Scientist: The target is a nuclear transport factor 2 family protein from Bacteroidota.

Target sequence: METIAMDKRAQTLDDFFARYEARFNDAITGQETNVDETADAFAEQFIEASPRGVIAGANDARFRDVIPQGWEFYQKIGVQSMNIRSKDIIMLDEMHAMVRVQWNCAFTRRDNSKGDISFEVIYMVQLRKEGPKIFAYVTGDEHKALSEEGLI

Starting minibinder: SEKNYTEKLISLFMGPGISQYLYLISKGDPDIHKENMEKLNNLPESASDEEIFKAVMDIIKKSE

The two are predicted to dock like this:
Amino acid sequence: METIAMDKRAQTLDDFFARYEARFNDAITGQETNVDETADAFAEQFIEASPRGVIAGANDARFRDVIPQGWEFYQKIGVQSMNIRSKDIIMLDEMHAMVRVQWNCAFTRRDNSKGDISFEVIYMVQLRKEGPKIFAYVTGDEHKALSEEGLI
Amino acid sequence: SEKNYTEKLISLFMGPGISQYLYLISKGDPDIHKENMEKLNNLPESASDEEIFKAVMDIIKKSE
Repeated sequence: METIAMDKRAQTLDDFFARYEARFNDAITGQETNVDETADAFAEQFIEASPRGVIAGANDARFRDVIPQGWEFYQKIGVQSMNIRSKDIIMLDEMHAMVRVQWNCAFTRRDNSKGDISFEVIYMVQLRKEGPKIFAYVTGDEHKALSEEGLI
Repeated sequence: SEKNYTEKLISLFMGPGISQYLYLISKGDPDIHKENMEKLNNLPESASDEEIFKAVMDIIKKSE
């Protein structure tokens, strides 16, 4: 019983992140956008943790308004793709998971040189009847970048 | 000496993205958020990766 439930929950989370990846790539390549589904991936309240600290947000109308601004910014700086290389799903209890996602971002710089960067985001996800909701995340390896610029 | 400003921008806030982070630090003030996004949107098309990065970091520092 528990093993069967774990398999279904792992598959649900795997599908959730595959769709998250697809929506991001569709948006940054100018193909298709879905603001409602992008926002719906997040709980009513959520926490971002990073080397800059911990900050809380609400999944409200303003959050929905800023989502496309984020996609436009990534287009502006030359991002071409954002792909999941691997993920590690750790069930914490019947309805909560920690998902470690290894991302790779490919981009073209202003001088037309190409690059890519790999980083990890750790997501805290609540499994709900209506689908998974991200309620917290720890962002990747920006600490080194901020340290090199004297910001931390 | 390394010119990796694009890498730095991408690595900064890879959850919902940097626009969401800027929204969160505006603490719900739509005028502050609008002003911050205008600073980024008004950068010329020829702006370097360094200029874009520094504009983002200036916004972040002023919000502290």

Colleague: Every structure and outcome here is a computed prediction, with no binding measurements behind it.

Scientist: How does Y23K/V56I change binding?

Colleague: It is predicted to erode binding. In the starting design, binder Tyr23 hydrogen-bonds to target Asp60 and lies against Arg62 and Val66, while binder Val56 meets target Phe73. The variant cannot be placed reliably. Lysine may be unwelcome beside that arginine, but the mutations can't be separated.

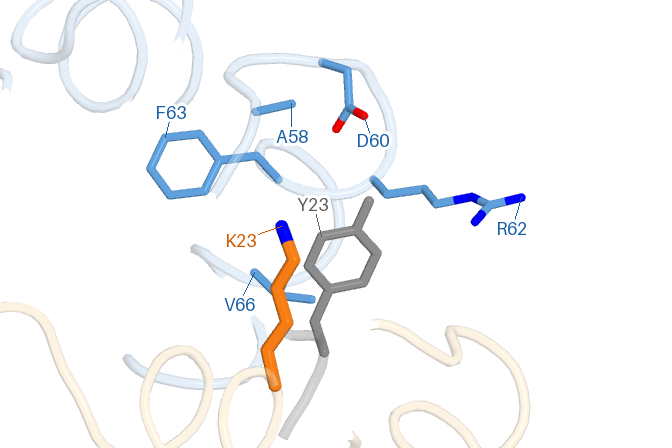
Y23K near target Asp60, Arg62 and Val66, with the old side chain gray, the new one orange and target residues blue. Only one of the repeated predictions is pictured each time, with dashes for its possible hydrogen bonds; the text goes by what most predictions agree on, which may be fewer bonds.

Scientist: With Q20M/I60E, is binding tightened or loosened?

Colleague: Loosened, going by the prediction, and again the placement is uncertain. Methionine cannot replace binder Gln20's hydrogen bond to target Tyr137, though it might suit the neighboring Phe46 and Phe63. Binder Ile60 only grazes target Arg52. The starting design remains the current lead.

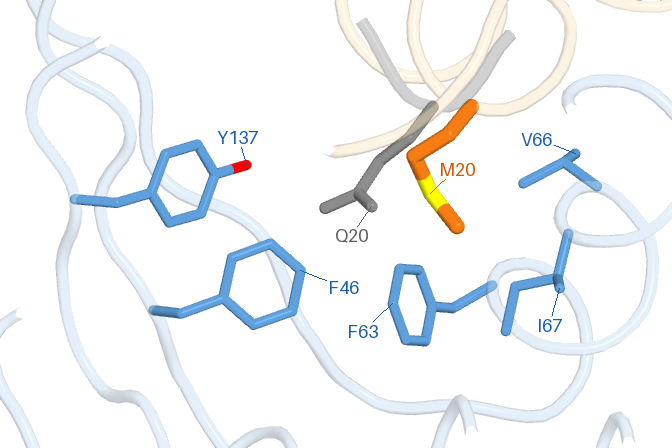
Q20M overlaid on the earlier pose, near target Phe46, Phe63 and Tyr137.

Scientist: Is the S11Y/Y21E variant predicted to be the better binder?

Colleague: No, predicted comparable, so neither mutation is kept. Binder Tyr11 reaches beyond target Glu142 to Ile117, Phe119 and Ala145. Binder Glu21 forms a salt bridge with target Arg52, but gives up tyrosine's contact with Ile55 and approaches the like-charged Glu48. Gains and losses may cancel.

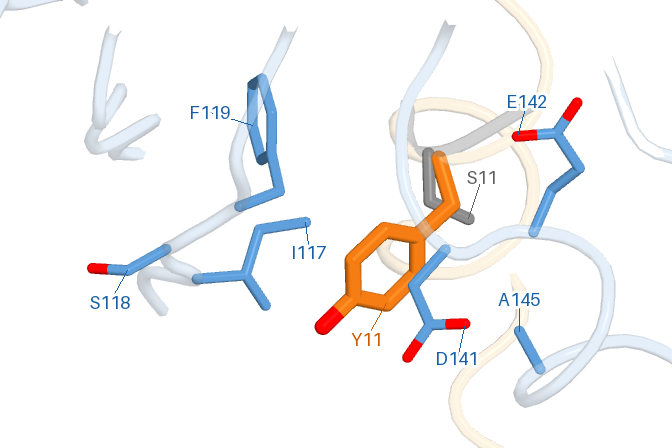
S11Y near target Ile117, Phe119, Glu142 and Ala145.

Scientist: Is binding gained or reduced with P30A/A47L?

Colleague: Gained, by a large predicted margin, making this the current lead. Local contacts don't explain it: binder residue 30 still touches target Arg62, and residue 47 keeps its backbone hydrogen bond to target Arg110. However, the binder repositions, bringing its Phe13 against target Phe73 and Tyr74, and its Ile18 against target Phe63. Replacing proline may let the third helix settle differently.

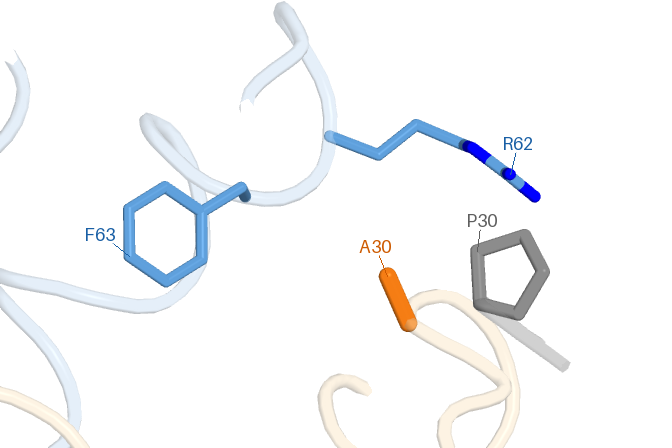
P30A near target Arg62 and Phe63, with the old binder overlaid on the new pose.

Scientist: Does binding rise after K8N/P16F?

Colleague: No, it falls steeply in the prediction. Asparagine loses binder Lys8's salt bridges to target Glu148 and Glu149. Binder Pro16 nestles against target Tyr20 and Phe42, with a backbone hydrogen bond to the tyrosine; phenylalanine retains only Phe42. The binder also moves, undoing its Phe13's aromatic packing.

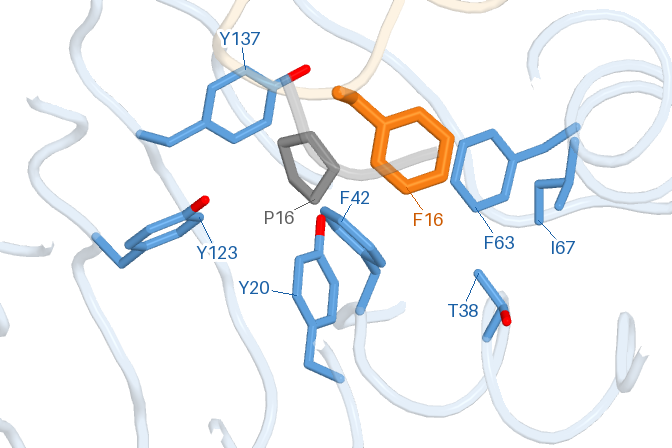
P16F near target Tyr20, Phe42 and Tyr137.

Scientist: What does I18V/H33A do to binding?

Colleague: It boosts predicted binding and becomes the current lead. Binder Ile18 lies against target Phe63, whereas the shorter valine sits by Gly70 and Tyr74. Binder Ala33 only brushes target Val66, which histidine contacts more fully. Smaller side chains may help the helices seat, though neither mutation is tested alone.

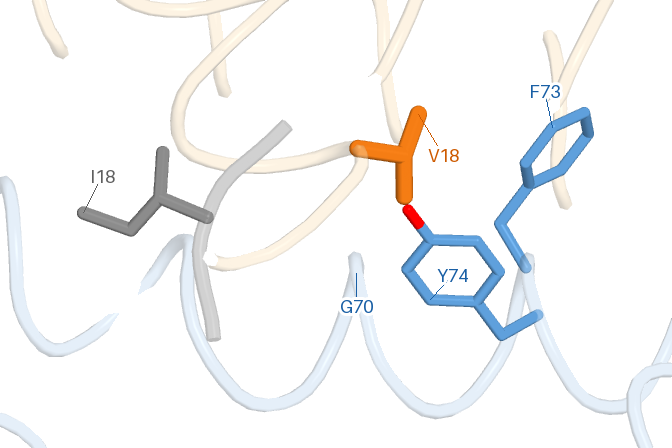
I18V near target Gly70, Phe73 and Tyr74, with the old binder overlaid on the new pose.

Scientist: Does Y23A/L43Y tighten or loosen binding?

Colleague: It loosens it, by the look of the model. Binder Tyr23 covers target Gly57 and Phe63, while alanine ends up by Glu48 and Ile55. Binder residue 43 keeps its backbone hydrogen bond to target Lys76, so losing the ring at 23 seems the likelier cost.

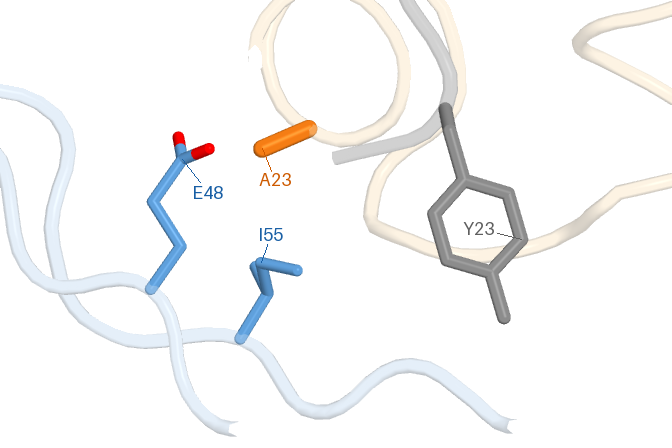
Y23A near target Glu48 and Ile55, with the old binder overlaid on the new pose.

Scientist: Is Q20D/G28M predicted to bind better?

Colleague: No, predicted far worse. Binder Gln20 lightly touches target Phe42 and Tyr137, and aspartate makes no lasting contact. A charge probably fits poorly in those aromatic surroundings. Binder Met28 lies along target Ile55, Ala56 and Gly57, but replacing a flexible glycine could strain its loop.

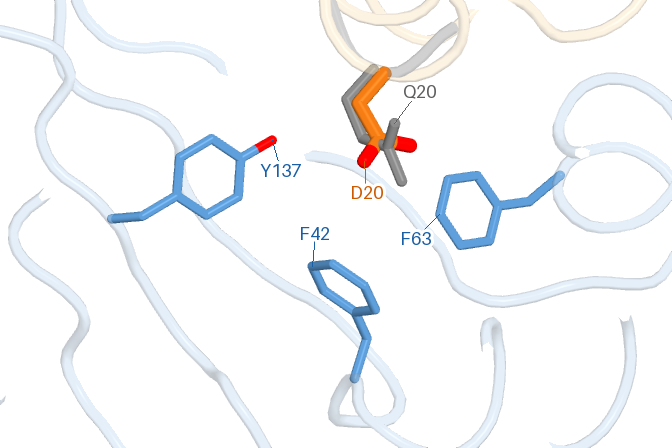
Q20D near target Phe42, Phe63 and Tyr137.

Scientist: Is binding gained or reduced with S1N/S11D?

Colleague: Reduced, according to the prediction. Binder residue 1 has no stable contact either way. Binder Ser11 rests against target Glu142 and Leu146, whereas aspartate just skims Ile117 and Ala145. Since the design with neutral tyrosine here holds level, repulsion from Glu142 is a plausible cause.

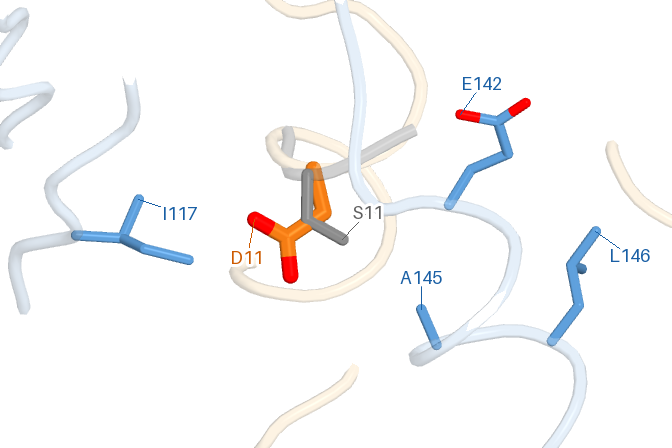
S11D near target Ile117, Glu142, Ala145 and Leu146.

Scientist: Does binding rise after E45N/S63L?

Colleague: Yes, it is predicted to rise, and this becomes the current lead. Binder Glu45's salt bridges to target Lys76 and Arg110 give way to an asparagine hydrogen bond with Lys76, and binder residue 63 stays off the interface. Those changes don't explain the gain, although binder Val18 adds hydrophobic contact with target Val66 and Ile67.

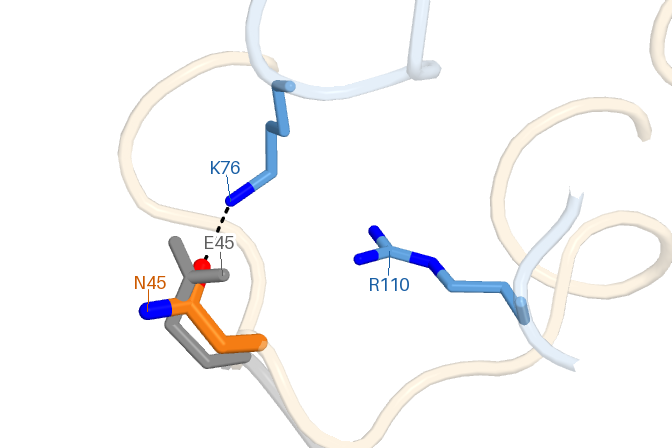
E45N near target Lys76 and Arg110.

Scientist: Briefly, how does Q20F/L47A change binding?

Colleague: It boosts binding in the model, so both mutations carry forward. Binder Gln20 leans on target Tyr137; with the binder repositioned, phenylalanine sits among target Phe42, Phe46, Phe63 and Ile67. Binder residue 47 returns to alanine, its backbone bond intact. Filling that hydrophobic pocket is the likely benefit, perhaps requiring a ring, since the methionine design fares worse.

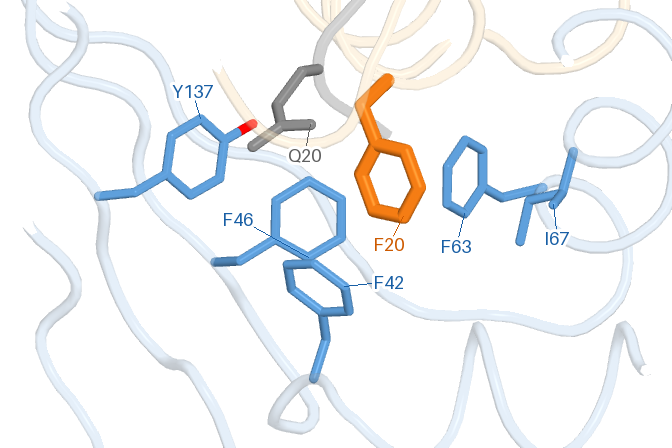
Q20F near target Phe42, Phe46, Phe63 and Ile67, with the old binder overlaid on the new pose.

Scientist: With M14T/A47D, is binding tightened or loosened?

Colleague: Loosened, as modelled. Binder Met14 reaches target Phe119 and the stretch from Thr139 to Glu142, but the shorter threonine meets only Phe119. Binder Asp47 preserves the backbone bond to target Arg110, which points to methionine's lost reach as the probable cost.

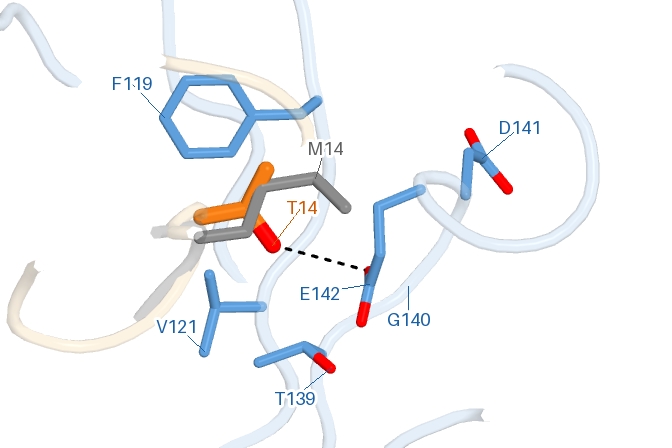
M14T near target Phe119 and Thr139 through Glu142.

Scientist: Is the Y23W/A33N variant predicted to be the better binder?

Colleague: No, predicted much worse. Binder Tyr23 fits against target Phe46, Gly57, Ala58 and Phe63, hydrogen-bonding to Ala58's backbone. Tryptophan ends up by target Arg52 as the binder moves, and binder Asn33 loses alanine's contact with target Val66. The larger ring may not fit tyrosine's site.

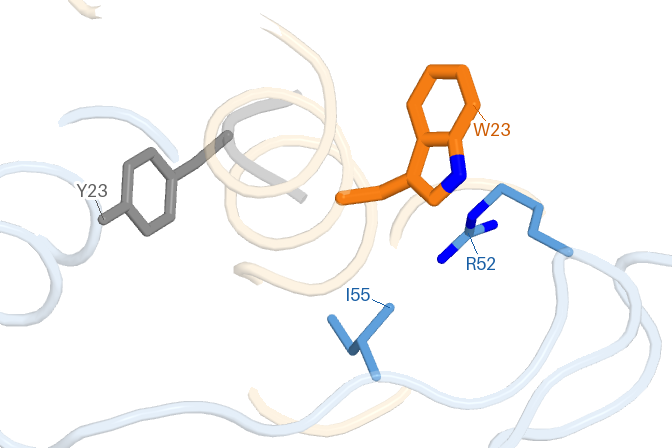
Y23W near target Arg52 and Ile55, with the old binder overlaid on the new pose.

Scientist: Is binding gained or reduced with A33L/N45H?

Colleague: Sharply reduced, in the prediction. Binder Leu33 touches target Val66 as alanine does, and binder His45 keeps only asparagine's faint contact with target Arg110, dropping Lys76. Further off, binder Phe13 and Pro16 lose aromatic partners. Bulk at 33 may disturb the seating, but local contacts leave the cause unclear.

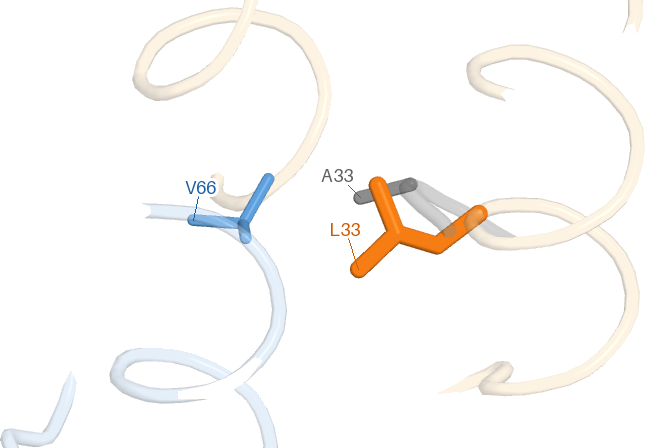
A33L beside target Val66.

Scientist: Does binding rise after S1P/L9Q?

Colleague: No, predicted binding falls a long way, and no dependable arrangement emerges. In the current lead, binder Ser1 makes a backbone hydrogen bond to target Asp111, and binder Leu9 rests on target Ile77. Polar glutamine would suit that hydrophobic contact poorly, though proline may contribute too.

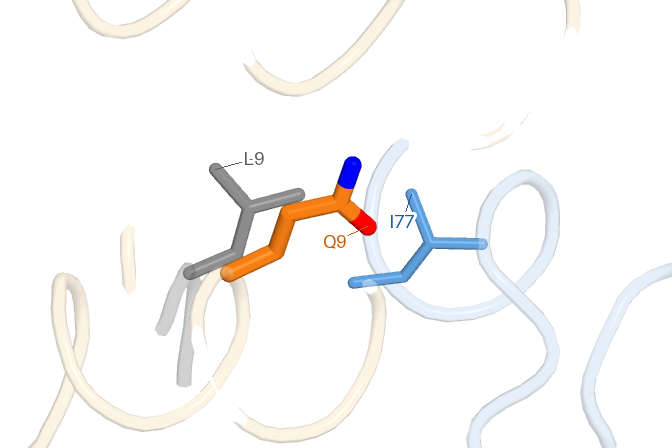
L9Q beside target Ile77.

Scientist: What does S19L/A30L do to binding?

Colleague: It erodes predicted binding. Binder Ser19 sits against target Val66 and Ile67, while leucine moves to Phe42 and Phe63. Binder Leu30 adds target Phe63 to alanine's contact with Arg62. The extra bulk may displace the binder, which shifts and loses the salt bridge between its Glu7 and target Arg109.

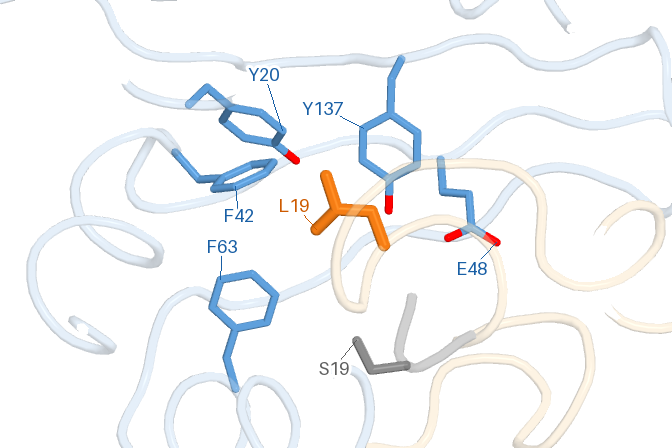
S19L near target Phe42 and Phe63, with the old binder overlaid on the new pose.

Scientist: With A30W/L43D, is binding tightened or loosened?

Colleague: Greatly loosened, by the look of the prediction, which finds no trustworthy placement. Tryptophan may crowd binder Ala30's spot beside target Arg62. Binder Leu43 bonds to target Lys76 through its backbone, but aspartate could unsettle that loop, so either mutation may be responsible.

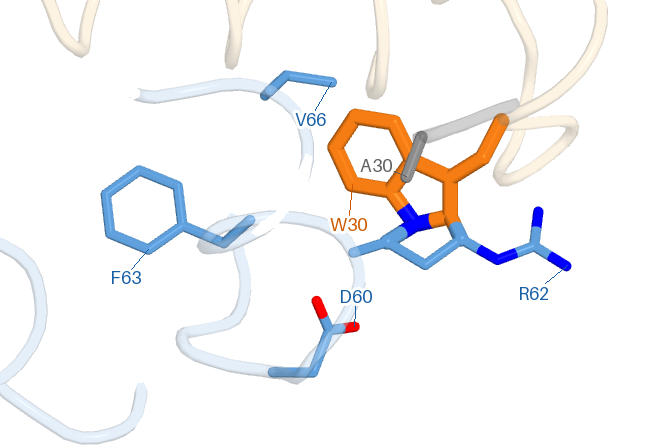
A30W near target Asp60, Arg62, Phe63 and Val66.

Scientist: Which design is best overall?

Colleague: The one reached with Q20F/L47A, which differs from the start by I18V/Q20F/P30A/H33A/E45N/S63L. It is predicted to bind far better, with a confidently modelled interface.

Final sequence: SEKNYTEKLISLFMGPGVSFYLYLISKGDADIAKENMEKLNNLPNSASDEEIFKAVMDIIKKLE

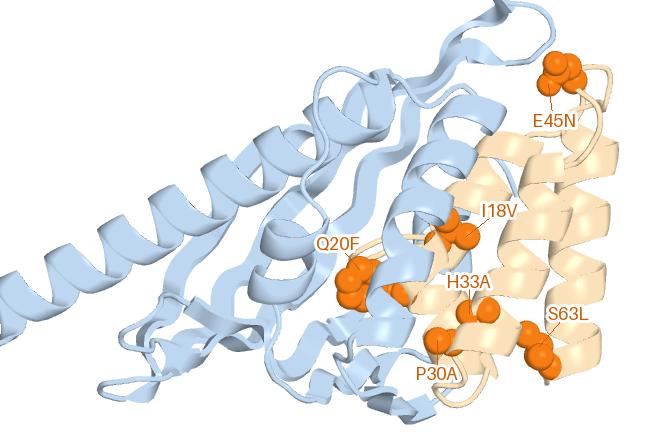
The final complex, with the target pale blue, the binder pale orange and side chains that differ from the start as orange spheres.

Scientist: What does this target want from a binder?

Colleague: The predictions favor well-fitted hydrophobic side chains: binder Phe20 in the pocket of target Phe42, Phe46, Phe63 and Ile67, with binder Tyr23 alongside, bonding to target Ala58's backbone. They favor binder Phe13 and Val18 against target Phe73 and Tyr74, a long Met14 reaching target Phe119, and binder Leu9 against target Ile77. Binder Pro16 and small residues at 19, 30 and 33 appear to help everything seat. Polar support comes from binder Glu7 with target Arg109, and from the backbone of binder residues 43 and 47 with target Lys76 and Arg110.

The predictions argue against aspartate at binder positions 11 and 20, bulk at 19, 30 and 33, and replacing Lys8, Leu9, Met14, Pro16 or Tyr23. Since the mutations all come in pairs, each single-position preference remains an inference.